# Fitting a helical minibinder to a Primase X domain

How does a small protein cover a greasy surface while also satisfying the charges around it? That was the problem posed by this site on a Primase X domain-containing protein from Caldisphaera, where aliphatic and aromatic side chains lay among lysines, glutamates and exposed backbone.

The target sequence: MVFEDVINNCQRSEIDCQKSIKELLKKYCPNPSDCSISIYRENLVQKFNWIEKIIKNGVPDGRTRLILYVISRYLINVKKLNDEEALNQINEFINNSCKNYNNCSQIYKSWIINVIGKVKNGKWKPWNMDKIRNSDPELYKVLEPIIGKNN

The starting binder, 70 residues long: NFLVEFAKTPDEVIKAISQLIKQLIKEVEKQLKSGKFNKKPILKLLQQIKELFDKLEKVEDEESEKEEEQ

Predicted starting complex, target first:
Amino acid sequence: MVFEDVINNCQRSEIDCQKSIKELLKKYCPNPSDCSISIYRENLVQKFNWIEKIIKNGVPDGRTRLILYVISRYLINVKKLNDEEALNQINEFINNSCKNYNNCSQIYKSWIINVIGKVKNGKWKPWNMDKIRNSDPELYKVLEPIIGKNN
Amino acid sequence: NFLVEFAKTPDEVIKAISQLIKQLIKEVEKQLKSGKFNKKPILKLLQQIKELFDKLEKVEDEESEKEEEQ
């Protein structure tokens, strides 16, 4: 969470609090009218950094479910990438799954484009690890060793 | 603040967060002008903002689950 470091610094001392809050506002509030949206978006990006690890690592199983419920939603609705940028990162994930896990079966570009469109229209957020654990425990088992169990 | 206590939709929670961030900016300016920085009101606002971000996640997860059930 974006404020977690600032909260910790403010609990520590007045000097650390003042320094930390100034840095937060300088980084995320250059335009006061956009401040809450900028901080909101950055909080979601930091919260979902484990998805960046998954994209770079690939997976041995569950590519289509991850694209549908996690990766496309993160790229479109959290990072706010355009369709081409999101497609490129989804292709990176597919390529990494092939390179690292020999998980090389084809996923059609037309399906990915359709998923991007649905996710954009629905404004859906990526599943978090608790949702994955509860709704798809086999996928959770695939992801746990990749993200390093950051509990 | 009524919006902070009773915000139920993601948009309502986001508005409450925006309001608290504006209060945080105003409180920081006040503390810097006073010449003696007091962290307590800053920390209270930060904690309230954190609680609203946690609430926003819960509300958004519930809306996502309803969509998938349809």

Nothing here was measured: both structures and outcomes came from computational prediction.

The binder laid its second and third helices, and the loop between them, against the target. Each mutant combined several swaps and was compared with the parent, meaning the best design up to that point. Swaps always refer to binder residues.

## Lys39Met and Lys50Ile

With Lys39Met and Lys50Ile, both in the third helix, the modelled interaction got far weaker. Lys39 had hydrogen-bonded to the backbone of target Cys10 and Gln11, which a methionine side chain cannot do, and Lys50 had rested on target Met1 and Ile7. The mutant could not be placed reliably, so blaming the lost hydrogen bonds remained a guess.

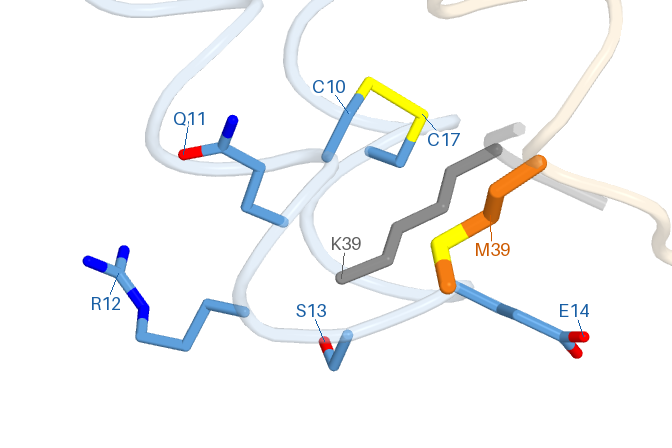
Lys39Met beside target Cys10, Gln11 and Glu14, with the old side chain gray, the new one orange and target residues blue. Each close-up shows one of several predicted models, with close polar atoms joined by dashes; the description keeps to bonds found in a majority of the models.

## Leu32Phe, Leu46His, Phe53Tyr and Glu65Met

Combining Leu32Phe, Leu46His, Phe53Tyr and Glu65Met was expected to reduce affinity sharply. In the parent, Leu46 and Phe53 both met target Phe3, Leu32 touched target Gln18 and Lys22, and Glu65 paired with target Lys131. Adding polar groups to a greasy patch may have hurt, but no dependable complex emerged to show it.

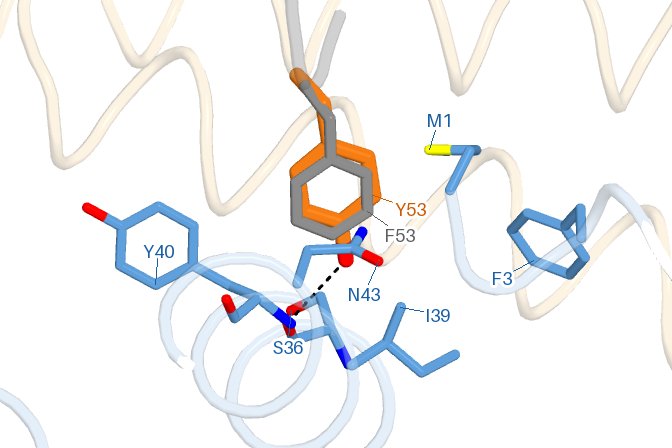
Phe53Tyr near target Phe3, Tyr40 and Asn43.

## Phe37Trp, Ile42Met, Leu46Ser and Lys50Arg

Phe37Trp, Ile42Met, Leu46Ser and Lys50Arg left the modelled interaction about as strong, and the parent stayed. Trp37 in the loop and Met42 both reached target Ile21, while Arg50 kept the lysine's partners. Ser46 let go of target Phe3 and Val6, so gains and losses may have cancelled.

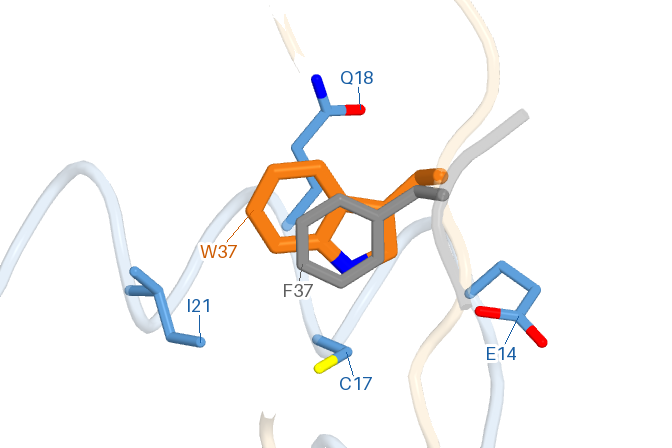
Phe37Trp with target Glu14, Cys17, Gln18 and Ile21.

## Ile14Met and Ile21Met

With Ile14Met and Ile21Met, both in the second helix, the modelled interaction got stronger. Position 14 moved from target Tyr40 to Ser36 and Ile37. Position 21 kept target Phe3 and Ile39 and exchanged Ser36 for Cys35. Unbranched, flexible methionine may have followed this surface more easily than isoleucine, although neither swap was tried alone. This mutant became the parent.

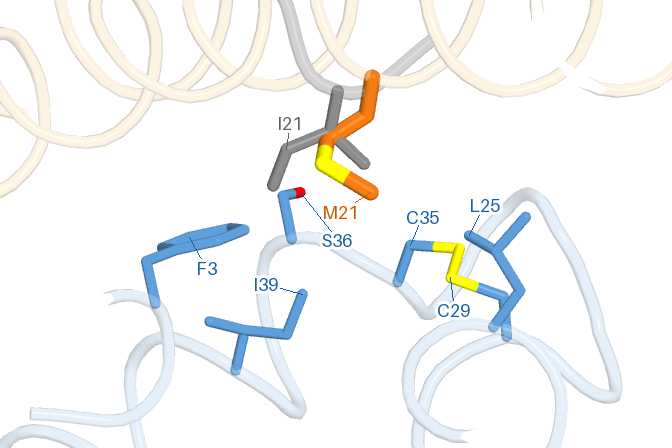
Ile21Met among target Phe3, Cys35, Ser36 and Ile39.

## Asn38Ser, Lys39Arg, Asp61Ser and Glu67Arg

Together, Asn38Ser, Lys39Arg, Asp61Ser and Glu67Arg were expected to enhance affinity. Arg39 formed a salt bridge with target Glu14 and bonded to the target backbone at Arg12 instead of Cys10 and Gln11. At the far end of that helix, where Glu67 had only grazed the surface, Arg67 bonded to the backbone of target Gly122 and Lys123.

Positions 38 and 61 made little contact before or after. The arginines, with their long reach and multiple hydrogen-bond donors, were thus plausible contributors, though not isolated ones. All four swaps passed into the new parent.

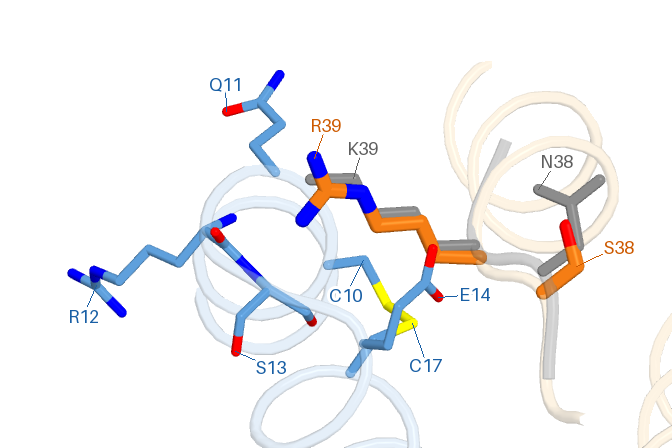
Lys39Arg and Asn38Ser beside target Arg12, Ser13, Glu14 and Cys17.

## Lys22Glu and Leu56Ala

Lys22Glu and Leu56Ala made no appreciable difference to predicted affinity and were not kept. Position 22, in the second helix, had no lasting target contact with either charge. In the third helix, Ala56 still touched target Tyr40, suggesting that leucine's extra bulk was dispensable.

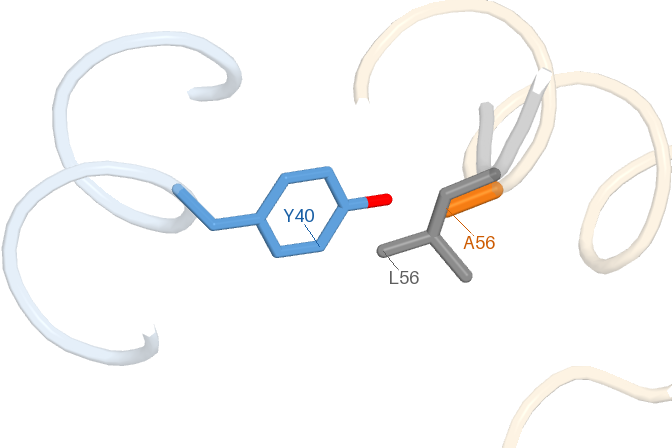
Leu56Ala next to target Tyr40.

## Met21Leu and Phe37Lys

The modelled interaction got weaker with Met21Leu and Phe37Lys. Leu21 kept target Ile39 and added Cys35 and Ser36. However, where the Phe37 ring had covered target Cys17, Gln18 and Ile21, lysine met only Gln18, and the binder's nearby Leu32 lost its contacts. The loop looked the likelier source of trouble.

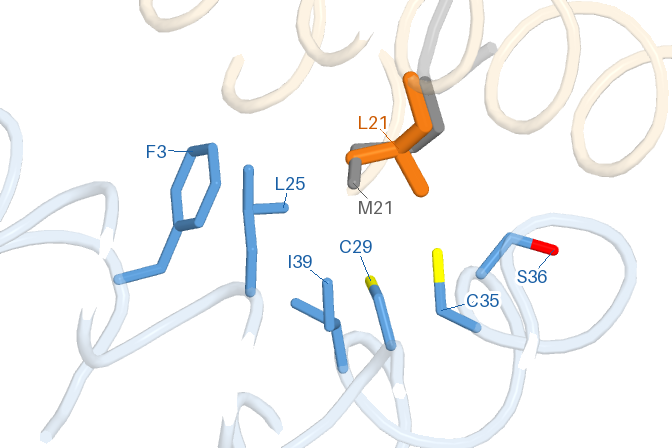
Met21Leu facing target Cys35, Ser36 and Ile39.

## Ile17Ala and Lys50Phe

After Ile17Ala and Lys50Phe, expected affinity was essentially unchanged, so the parent stood. Position 17 only brushed target Ser36 in either form. Phe50 lay against target Phe3, Glu4 and Ile7 just as lysine had, hinting that a positive charge was not essential there.

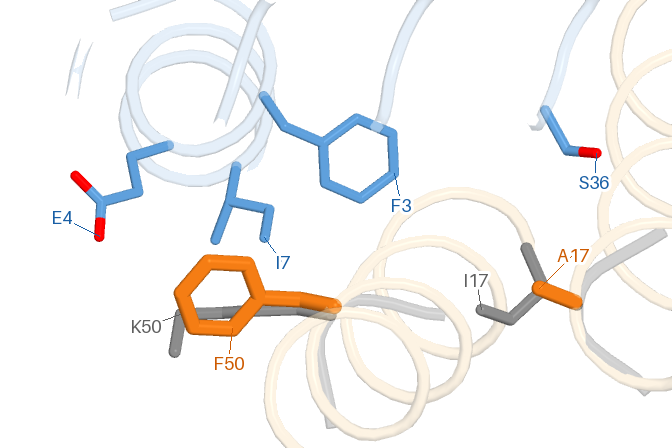
Lys50Phe and Ile17Ala with target Phe3, Glu4, Ile7 and Ser36.

## Phe37Asp, Ile42Leu, Gln47Ala and Glu57Asp

Phe37Asp, Ile42Leu, Gln47Ala and Glu57Asp were expected to reduce affinity. Asp37 gave up target Cys17 and Ile21. Asp57, one carbon shorter than glutamate, held the salt bridge to target Lys47 but lost target Tyr40 and Leu44. Leu42 gained target Ile21, and binder position 47 remained marginal. Lost packing at 37, at 57 or at both could account for the result.

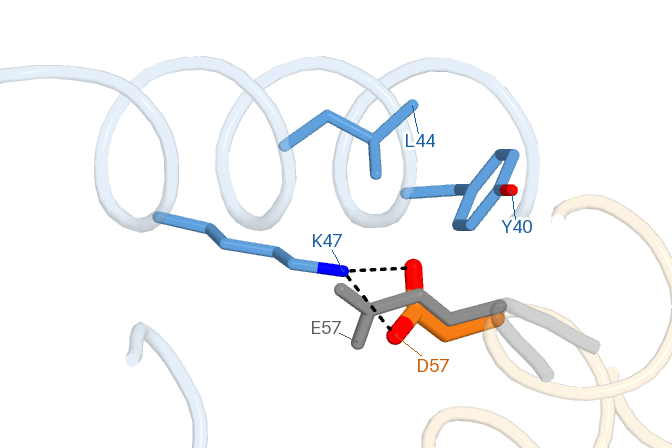
Glu57Asp near target Tyr40, Leu44 and Lys47.

## Ile25Val and Glu57Thr

Pairing Ile25Val with Glu57Thr made the modelled interaction much weaker. Val25 scarcely reached target Leu25, on which isoleucine had rested. Thr57 lost the salt bridge to target Lys47, along with the packing against Leu44 and the hydrogen bond to Tyr40. Shortening a side chain on each helix probably loosened two parts of the interface at once.

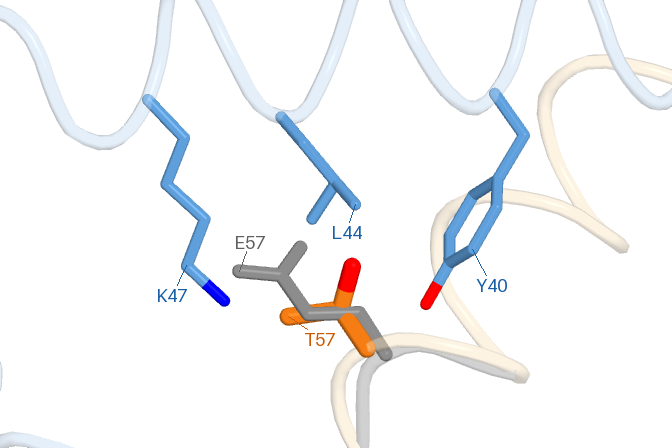
Glu57Thr opposite target Tyr40, Leu44 and Lys47.

## Lys50Leu and Ser64Trp

Lys50Leu with Ser64Trp was expected to reduce affinity. Leu50 traded target Phe3 and Glu4 for Met1. Late in the third helix, Trp64 leaned on target Trp124 and Lys125 but lacked serine's hydrogen bond to the Lys125 backbone. The binder's Glu57 also lost contacts, and the large new ring apparently did not compensate.

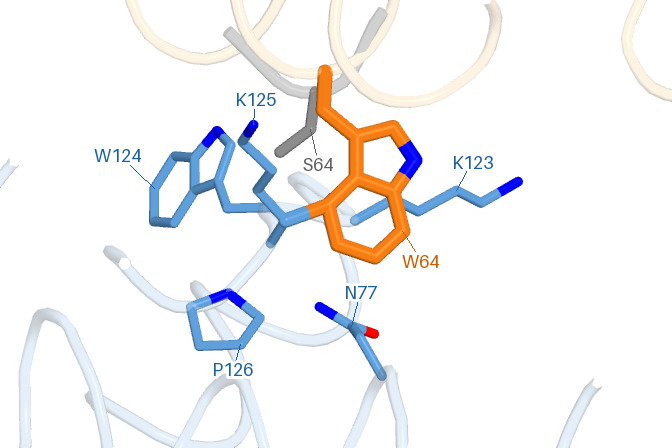
Ser64Trp beside target Lys123, Trp124 and Lys125.

## Ile25Tyr, Leu46Pro, Arg67Tyr and Glu68Lys

Ile25Tyr, Leu46Pro, Arg67Tyr and Glu68Lys gave a far weaker modelled interaction. The binder shifted, with Tyr25 now against target Cys29, Asn31 and Pro32. Leu46 had covered target Phe3, Val6, Ile7 and Cys10, whereas proline, which tends to distort helices, kept only Val6. Tyr67 lacked arginine's backbone bonds, and the charge reversal at 68 removed a salt bridge to target Arg73. Any of these could have contributed.

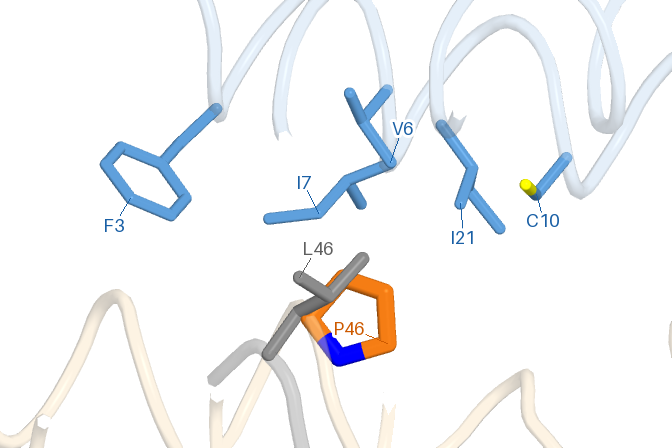
Leu46Pro among target Phe3, Val6, Ile7 and Cys10.

## Met21Glu and Ser64Glu

Met21Glu and Ser64Glu were expected to reduce affinity greatly. The new contacts alone did not explain this: Glu21 bonded to the backbone of target Ile39 and Tyr40, and Glu64 added a salt bridge to target Arg73. Perhaps stripping water from a carboxylate in methionine's nonpolar spot cost more than those bonds repaid. The binder's Ser18 also lost its bond to target Ser36.

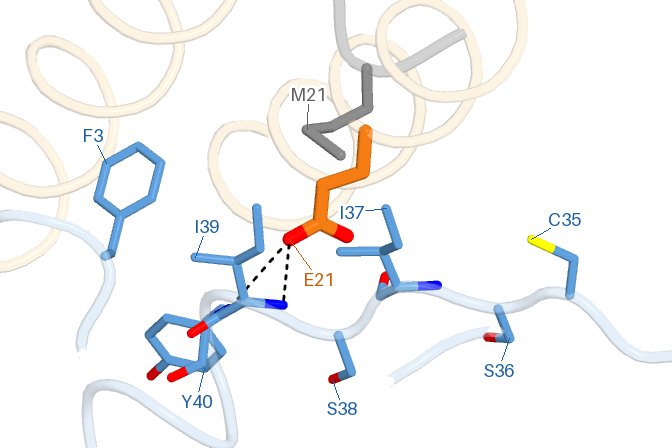
Met21Glu alongside target Ile37, Ser38, Ile39 and Tyr40.

## Ser38Asn, Arg39Lys, Ser64Ala and Arg67Glu

With Ser38Asn, Arg39Lys, Ser64Ala and Arg67Glu, the modelled interaction got weaker. Lys39 recovered its original backbone bonds but lost the salt bridge to target Glu14, Asn38 stayed peripheral, and neither Ala64 nor Glu67 held the target steadily. The three reversions fitted a role for the arginines, though the swap at 64 clouded the comparison.

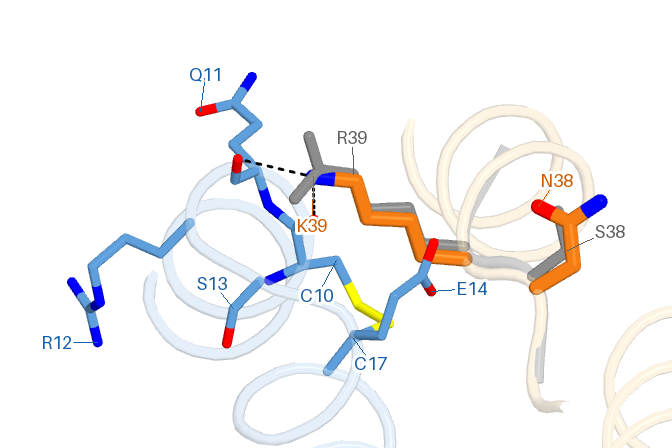
Arg39Lys and Ser38Asn near target Cys10, Gln11, Arg12 and Glu14.

## Glu57Leu and Ser64Asn

Introducing Glu57Leu and Ser64Asn was expected to reduce affinity. Leu57 still touched target Tyr40, Leu44 and Lys47, but without the salt bridge or hydrogen bond. Since Asn64 preserved the bond to target Lys125, suspicion fell on position 57, where packing alone seemed insufficient.

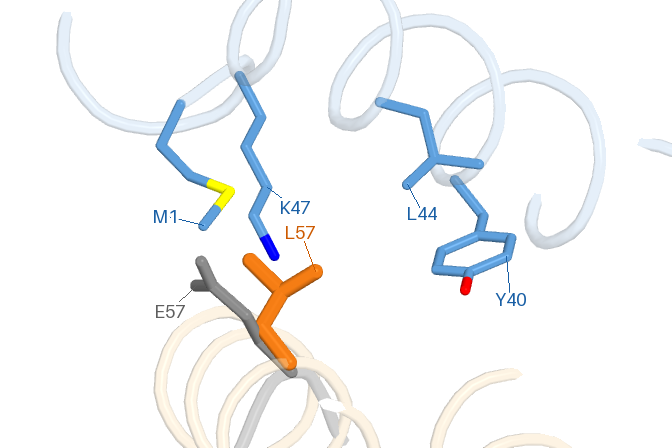
Glu57Leu with target Tyr40, Leu44 and Lys47.

## Phe37Thr and Arg67Tyr

Phe37Thr and Arg67Tyr weakened the modelled interaction. Like lysine and aspartate before it, Thr37 retained only target Gln18, and the binder's Leu32 again lost packing. Tyr67 merely skimmed target Trp124 where arginine had bonded to backbone, so either swap could have been responsible.

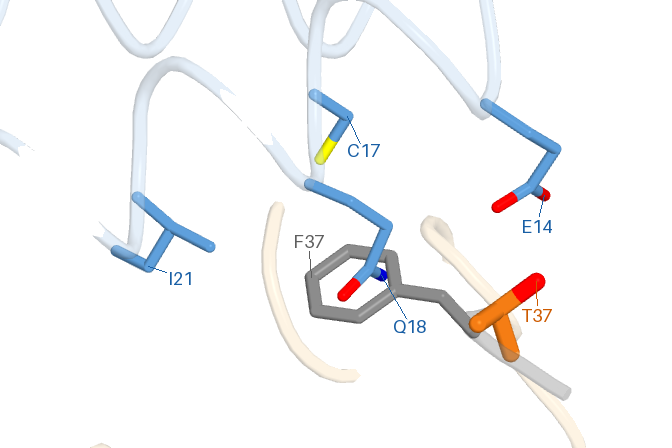
Phe37Thr facing target Cys17, Gln18 and Ile21.

## Lys50His and Leu56Phe

The pair Lys50His and Leu56Phe was expected to reduce affinity. His50, like leucine earlier, left target Phe3 and Glu4 for Met1 while keeping Ile7. Phe56 stayed on target Tyr40, but the binder's neighbouring Glu57 lost its backbone hydrogen bond to that residue, possibly because the larger ring altered the local fit.

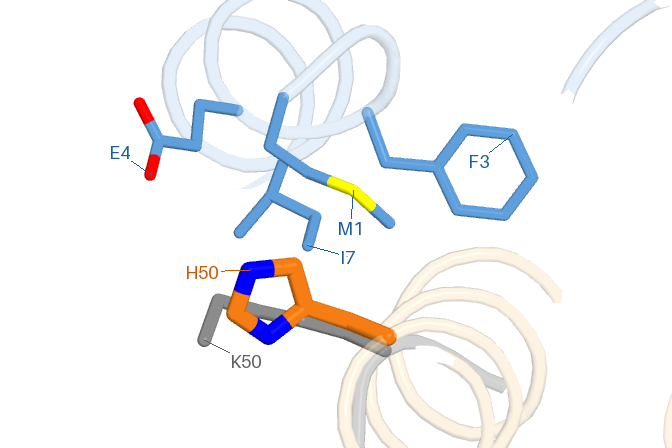
Lys50His beside target Met1, Phe3, Glu4 and Ile7.

## Phe37Gly, Glu57Gln, Ser64Thr and Arg67Ala

The modelled interaction got far weaker with Phe37Gly, Glu57Gln, Ser64Thr and Arg67Ala. No trustworthy arrangement was predicted, leaving the new contacts unknown. The swaps removed the loop's ring, the charge facing target Lys47 and the side chain that had bonded to target Gly122 and Lys123, and these losses may have compounded.

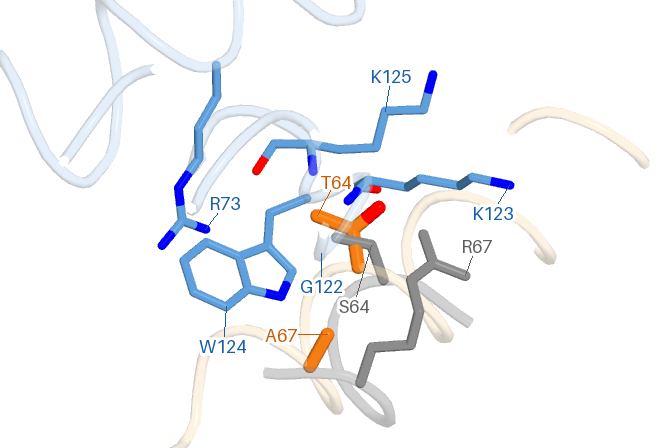
Ser64Thr and Arg67Ala, laid onto the parent's pose, near target Gly122, Lys123 and Lys125.

## The final design and what this target wants

The best design was the mutant that added Asn38Ser, Lys39Arg, Asp61Ser and Glu67Arg to Ile14Met and Ile21Met. Its modelled interaction was far stronger than the starting binder's, and its interface was predicted with confidence.

Its sequence: NFLVEFAKTPDEVMKAISQLMKQLIKEVEKQLKSGKFSRKPILKLLQQIKELFDKLEKVESEESEKREEQ

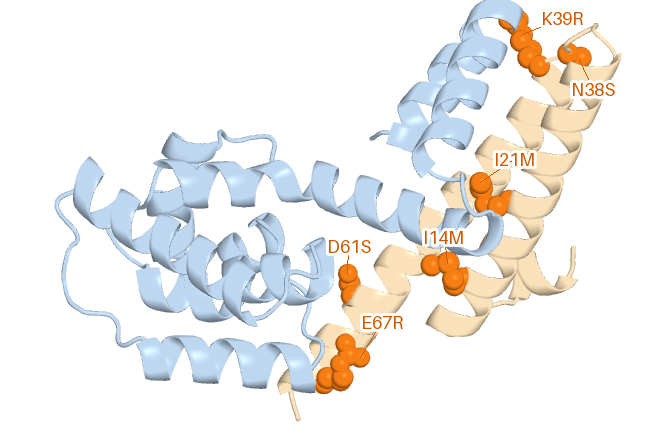
The final complex, with the target pale blue, the binder pale orange and side chains that differ from the start as orange spheres.

Because swaps always came in groups, the preferences at single positions remained inferences. The predictions favored a nonpolar middle: binder Leu46, Ile49 and Phe53 around target Phe3, Ile25 against target Leu25, and methionines at 14 and 21 along the target stretch from Ser36 to Tyr40. In the loop, they favored an aromatic ring at 37 spanning target Cys17, Gln18 and Ile21.

Around that middle, they favored polar groups of suitable reach. These were arginine at 39 for target Glu14, glutamate at 57 for target Lys47, serine at 64 and arginine at 67 for the backbone between target Gly122 and Lys125, and glutamate at 68 for target Arg73. Binder positions 17 and 22 appeared forgiving, while 50 and 56 tolerated only some of the combinations tried.

The predictions argued against a small or charged residue at 37, a carboxylate at 21, proline at 46, and shortening or neutralizing Glu57.